The target was a nucleotidyltransferase family protein from Pseudomonadota.

Target sequence: MTTQFLRDIASNPANAAILGRWNTLAPELPNAWLVAGCLFQTIWNLQSDRPAGADIKDYDIFYFDDRDLSEAGEKAAQAHADSVLSDLGITVEVANQARVHLWYPQHFARPCPPLTSSEDGIRRFLVLESCVGVQPGKCHAPNGVHGVYAGRLSPNPLTPYPELFAAKVASYRARWPHLRKTAPQADRI

Starting minibinder sequence: MSEEEREEIERLARAFAKMFKGLTDEEVEKFLRRLRKFRPIFGIDFTEEQFELFVKLVMEQRRRQ

Predicted structure:
């Protein structure tokens, strides 16, 4: 349930602080979402009876601005976020999803098209269940949040890199032993 | 840095080195500099120290292919 997910991720004080300042952050960050690692790792920490934010290094905000693809524009967005969040003692990375195709190597097995929104970036993470983002009172989870609570790690067909996926499964399971790799299935009842 | 963290970094570096087959060292270094900014895509959650080791190991692993 996304309502429970919003409450659980806010039990991490860093997440709560970022979301509590969203009205100051978001005006300079079009289509902004707090995403990925800081969300699902909080759930896994809670399931492991650890402090909600224990050892979480990933605090990431996606935004989407296809009218300014420059590095300078992204640096300005980062500087804005830094100024709003500087007293929290955490580092939050800010990334323009409109720029992904410019750095994504054309030699990879699957080229990355120009993305159309921050949500388009969120659906493309290596691990299917990691595709989550939030705003105050709002959740974007194209694959739902149930898989996060179930401790499932499934490959994402949009980002099909089996060796990286295997490496990340091993990494996550070393930190949270209850996590399990799941075969890719369209219907997982 | 713990032994488990070092093993994770080595494991990921081997996986990335295989993906970069056919690229020059300069092209790989250019990509890796940007990867820190776009880390959610591949689940990269390294500290600065860990990332520096990761880059070093990617370059070393590529030369052994």
């Amino acid at each position: 349930m996304t309502t429970q997910f919003l409450r659980d991720i806010a039990s991490n004080p860093a997440n709560a602080a970022i979301l509590g300042r969203w009205n100051t952050l978001a005006p300079e960050l079009p289509n902004a979402w707090l995403v990925a690692g800081c969300l699902f790792q909080t759930i896994w920490n809670l399931q492991s009876d650890r402090p909600a934010g224990a050892d979480i290094k990933d605090y990431d905000i996606f935004y989407f601005d296809d009218r300014d693809l420059s590095e300078a524009g992204e640096k300005a967005a980062q500087a804005h976020a830094d100024s709003v969040l500087s007293d929290l003692g955490i580092t939050v990375e800010v990334a323009n999803q409109a720029r992904v195709h410019l750095w994504y190597p054309q030699h990879f097995a699957r080229p990355c098209p120009p993305l159309t929104s921050s949500e388009d970036g969120i659906r493309r993470f290596l691990v299917l269940e990691s595709c989550v983002g939030v705003q105050p009172g709002k959740c974007h989870a194209p694959n739902g949040v149930h898989g996060v609570y179930a401790g499932r790690l499934s490959p994402n067909p949009l980002t099909p890199y089996p060796e990286l996926f295997a490496a990340k499964v091993a990494s996550y399971r070393a930190r949270w032993p209850h996590l399990r790799k799941t075969a890719p299935q369209a219907d997982r009842i | 840095m713990s032994e488990e963290e070092r093993e994770e970094i080595e494991r990921l570096a081997r996986a990335f080195a295989k993906m970069f087959k056919g690229l020059t060292d300069e092209e790989v270094e250019k990509f890796l500099r940007r990867l820190r900014k776009f880390r959610p895509i591949f689940g990269i959650d390294f500290t600065e120290e860990q990332f520096e080791l990761f880059v070093k190991l990617v370059m070393e692993q590529r030369r052994r292919q």

All structures, and all judgments of whether binding rose, fell or held steady, were computed rather than measured.

The first step, Pro40Arg, replaced a proline in the binder's second helix that nestled against target Ala36, Asp60, Phe62 and Phe125. Computed binding went down sharply. The variant could not be placed reliably on the target, perhaps because a long, charged side chain fitted poorly where a compact ring had sat.

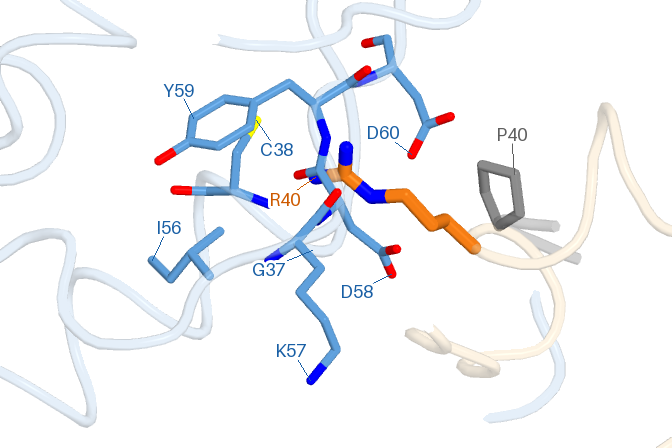
Pro40Arg overlaid on the earlier pose near target Asp58, Tyr59 and Asp60, with the old side chain gray, the new one orange and target residues blue. Only one of the repeated predictions is pictured each time, with dashes for its possible hydrogen bonds; a bond that most other predictions lack is treated as absent in the text.

Phe20His altered a first-helix residue that rested on target Phe108. The variant scored far below the starting design. Its binding mode was uncertain, but the more polar histidine plausibly weakened a hydrophobic contact.

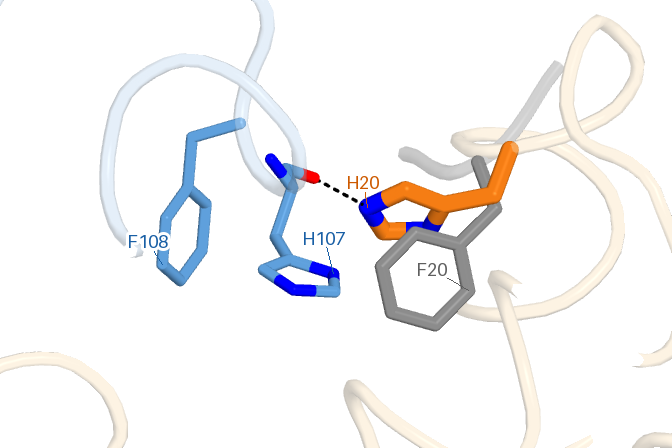
Phe20His beside target His107 and Phe108.

The next step paired Pro40Phe, at the proline by target Ala36 and Phe125, with Ile41Met, whose isoleucine touched target Trp103 and shared a backbone hydrogen bond with Leu126. The pair was predicted to be damaging. Binder Phe40 reached target Gly37 and Phe40 but lost Phe62, while binder Met41 exchanged target Trp103 for Tyr104 and Arg124. Added bulk may have disturbed the fit, although neither mutation was tested alone.

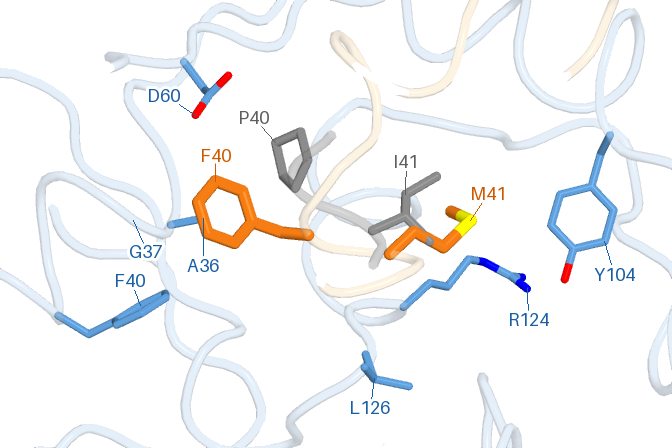
Pro40Phe and Ile41Met among target Ala36, Phe40, Tyr104 and Arg124.

Arg11Met and Ile44Arg changed a first-helix arginine lying against target Ala167 and Ala170 and a loop isoleucine that grazed target Asp58. Computed binding went down steeply. No dependable model of the complex emerged, leaving the cause and each mutation's share unresolved.

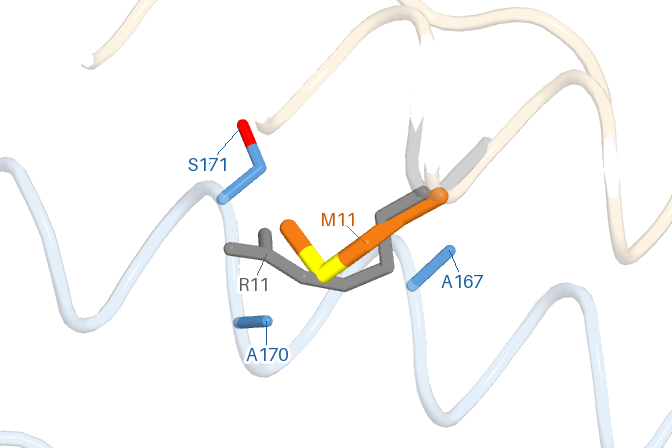
Arg11Met near target Ala167, Ala170 and Ser171.

Ile41Trp replaced the second-helix isoleucine beside target Trp103. It scored above the starting design and was carried forward. The tryptophan kept the backbone bond to target Leu126, hydrogen-bonded to Gln97 and contacted Phe62, Val100, Tyr104, Cys112, Leu115, Arg124 and Phe125. Its broad ring probably filled a largely hydrophobic pocket that isoleucine had left open.

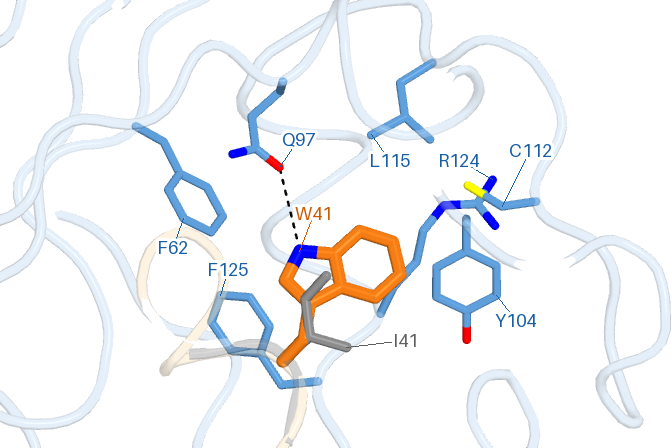
Ile41Trp among target Phe62, Gln97, Tyr104, Leu115 and Phe125.

In the first helix, Leu12Phe and Ala15Ile enlarged residues that touched target Ala167 and Lys168, and Glu163 and Leu164, respectively. Computed binding went up, and both joined Ile41Trp in the best design so far. Binder Phe12 additionally reached target Leu164, while binder Ile15 kept the alanine's partners. Fuller hydrophobic coverage of this target helix was a likely reason, though the gain could not be assigned to either mutation.

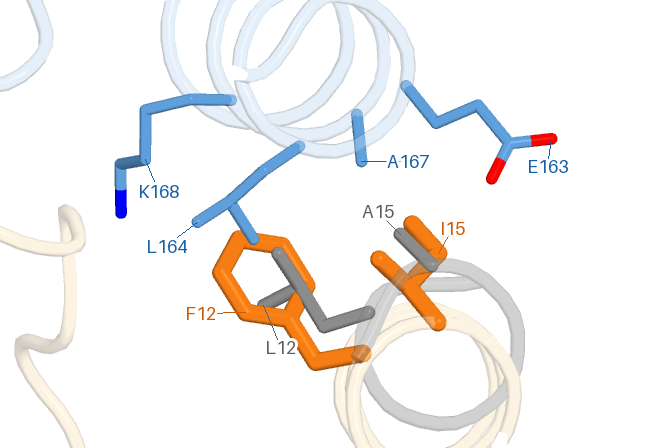
Leu12Phe and Ala15Ile facing target Glu163, Leu164, Ala167 and Lys168.

Leu23Met and Arg34Gln came next. The binder's loop leucine touched target His107, and its second-helix arginine formed salt bridges with target Glu71 and Glu74, touched Trp103 and lay near the like-charged Arg99. The variant scored about level with the best design so far and was set aside. The methionine added target Pro105, while the glutamine lost the salt bridges but hydrogen-bonded to target Arg99. Relief of repulsion may have offset the lost attraction.

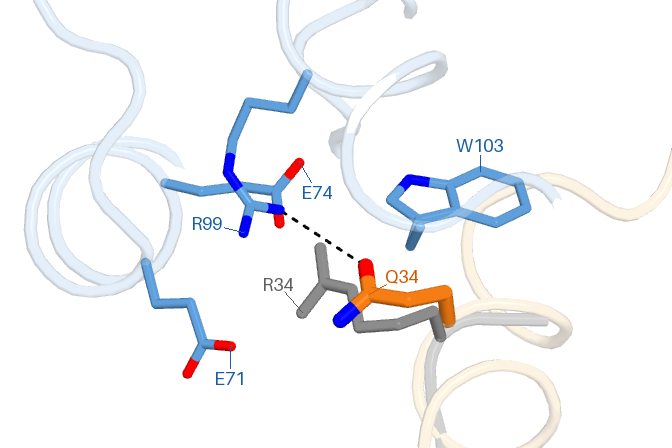
Arg34Gln near target Glu71, Glu74, Arg99 and Trp103.

Glu8Asp shortened a first-helix side chain that formed a salt bridge with target Lys168 and a hydrogen bond with Ser171. It was predicted to be tolerated but was not kept. Aspartate retained only the hydrogen bond, suggesting that the salt bridge contributed little.

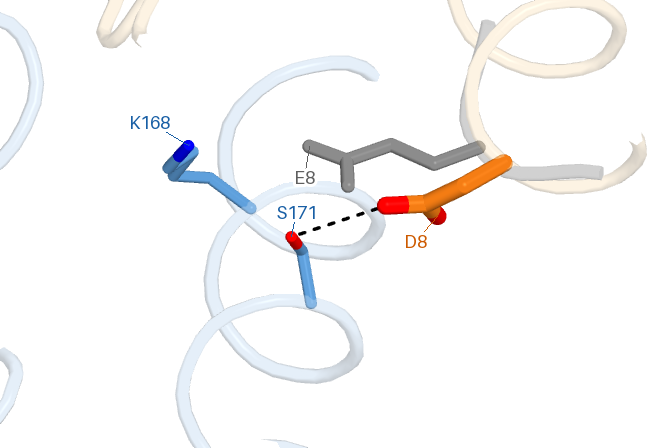
Glu8Asp beside target Lys168 and Ser171.

Glu4Gln removed a charge early in the first helix, where the glutamate just brushed target Ala174. Computed binding held steady, and the mutation was dropped. Glutamine remained equally peripheral, which probably explained the lack of effect.

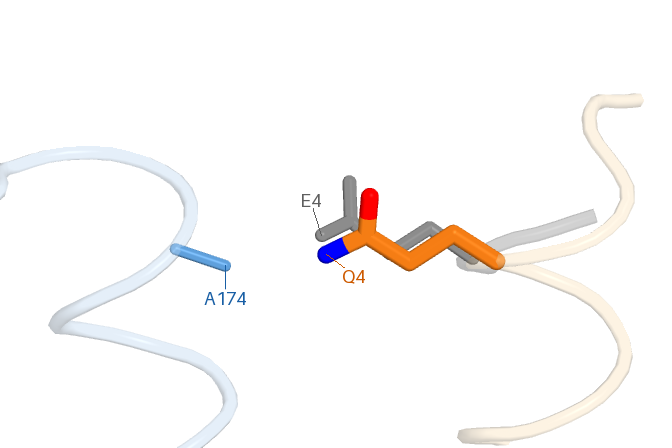
Glu4Gln near target Ala174.

Arg36Tyr replaced a second-helix arginine in marginal contact with target Asp60 and Glu93. The variant scored about the same as the best design so far, which stood. The tyrosine leaned against target Glu93, apparently adding too little to matter.

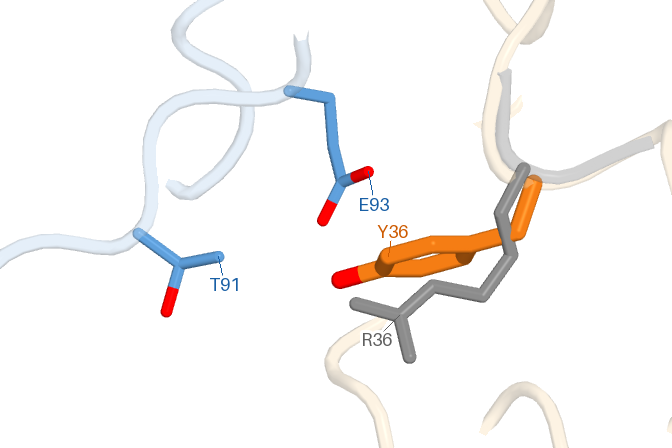
Arg36Tyr beside target Thr91 and Glu93.

Phe38Tyr added a hydroxyl to a second-helix ring seated among target Ala95, Gln97, Val100 and Trp103. Computed binding was essentially unchanged, and phenylalanine stayed. Tyrosine hydrogen-bonded to target Glu74, Trp103 and the Asn96 backbone, but these bonds may only have repaid the cost of removing its hydroxyl from water.

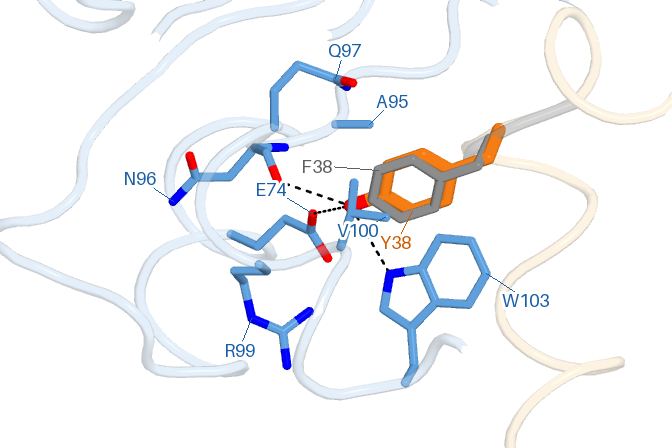
Phe38Tyr among target Glu74, Asn96, Val100 and Trp103.

Lys21Thr, at a loop residue whose backbone bonded to target His107, was combined with Arg34His, at the arginine bridging target Glu71 and Glu74. The pair was predicted to be tolerated and was not adopted. Threonine made no lasting target contact, while histidine kept target Trp103 and hydrogen-bonded to Arg99. As with glutamine, lost attraction and lost repulsion may have balanced.

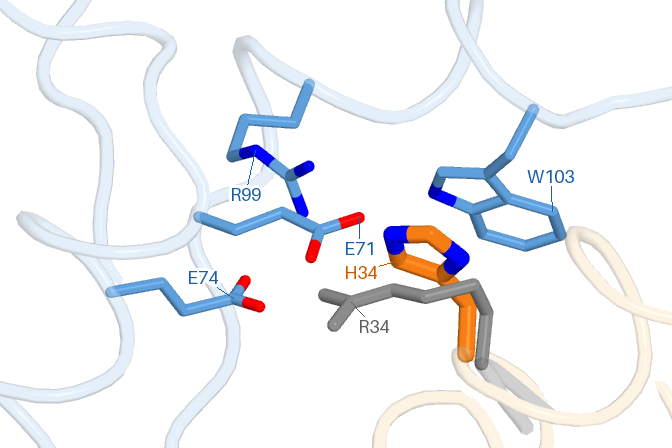
Arg34His near target Glu71, Glu74, Arg99 and Trp103.

Leu23Met was then tried alone, at the leucine touching target His107. It scored on a par with the best design so far and was left out. Methionine again reached target Pro105 as well, a contact that seemed to add little.

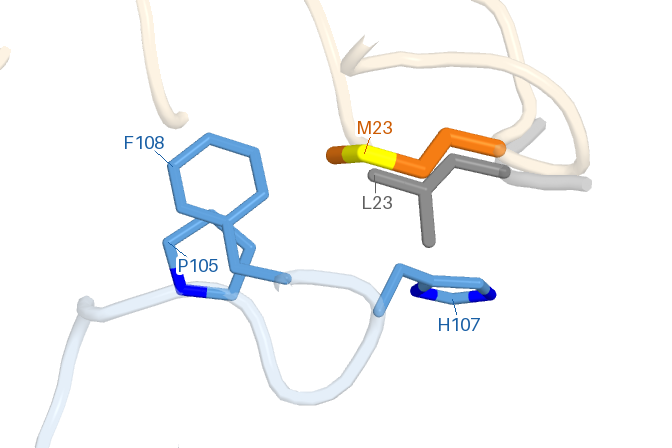
Leu23Met beside target Pro105, His107 and Phe108.

Pro40Trp replaced the proline that met target Ala36, Asp60, Phe62 and Phe125 and now shared a backbone bond with Leu126. Computed binding went down. The tryptophan reached target Gly37 and Phe40 and hydrogen-bonded to Asp60, but lost Phe62. Neighbouring binder Arg39 gained a salt bridge to target Asp58 while losing contacts with Tyr59, Asp60 and Glu93. Together with the other substitutions here, this suggested a site suited to proline's small, rigid ring.

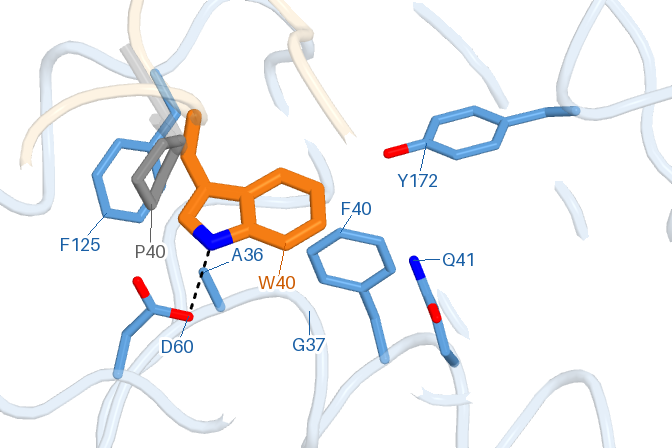
Pro40Trp among target Ala36, Gly37, Phe40, Asp60 and Phe125.

Glu4Arg reversed the charge of the glutamate that skimmed target Ala174. It was predicted to be tolerated but was not retained. Arginine also scarcely reached the target, so charge here appeared unimportant.

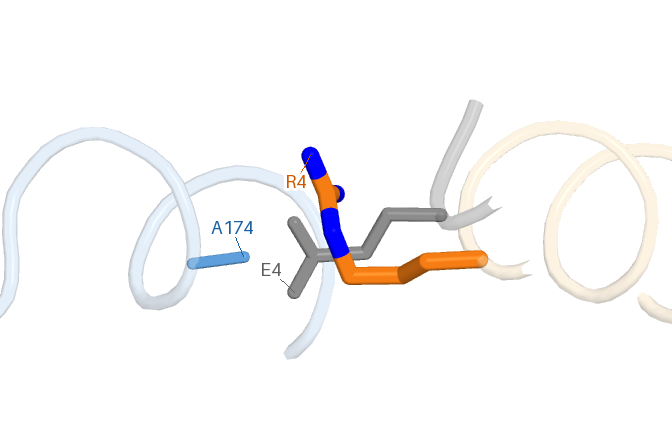
Glu4Arg near target Ala174.

Arg36Gln and Lys37Asn neutralized adjacent second-helix residues. The arginine only grazed target Asp60 and Glu93, whereas the lysine formed a salt bridge with target Glu93, hydrogen-bonded to Gln78 and the Val94 backbone, and touched Ala95. The variant scored below the best design so far. Glutamine remained marginal, and asparagine made only a hydrogen bond to target Glu93. Loss of the lysine's network was a plausible cause, as was reduced positive charge near an acidic surface, but the mutations were not separated.

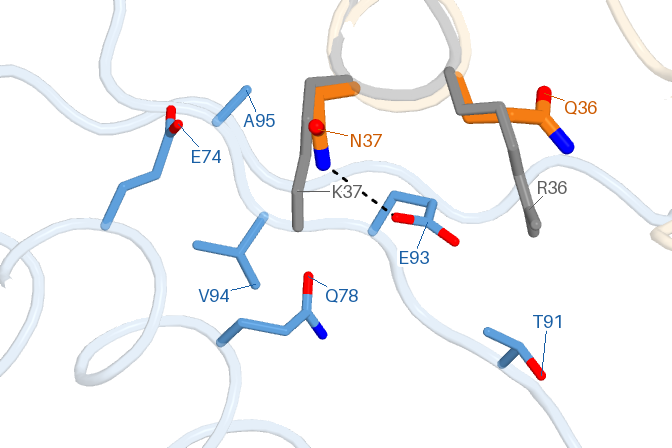
Arg36Gln and Lys37Asn near target Gln78, Glu93, Val94 and Ala95.

The best design overall carried Leu12Phe, Ala15Ile and Ile41Trp. Its computed binding was far above that of the starting design, and its interface was predicted with confidence.

Final sequence: MSEEEREEIERFARIFAKMFKGLTDEEVEKFLRRLRKFRPWFGIDFTEEQFELFVKLVMEQRRRQ

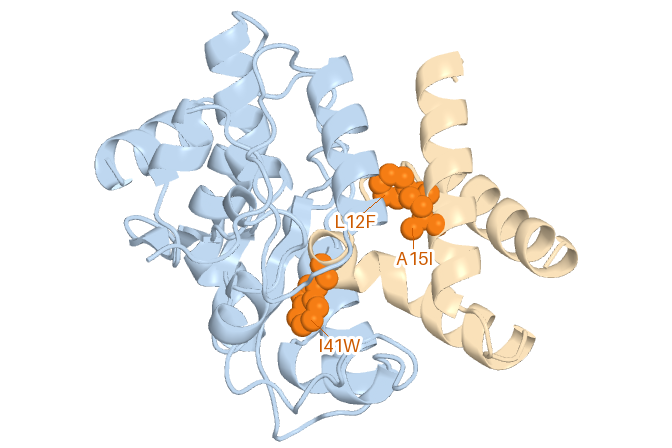
The final complex, with the target pale blue, the binder pale orange and the Leu12Phe, Ala15Ile and Ile41Trp side chains as orange spheres.

The predictions favored a large aromatic residue at binder position 41, in the pocket lined by target Phe62, Tyr104 and Phe125, next to a compact proline at position 40. They also favored larger hydrophobic residues at binder positions 12 and 15, taken together, against the target helix bearing Leu164, and phenylalanine at position 20 against target Phe108. Binder position 38 accepted either phenylalanine or tyrosine, and a long, positive side chain at 37 probably suited target Glu93. The mutations tried at binder positions 4, 8, 21, 23 and 34, and tyrosine at 36, made little difference, even when they added contacts. The changes to avoid were bulky replacements for binder Pro40, histidine at 20, Arg11Met combined with Ile44Arg, and Arg36Gln combined with Lys37Asn.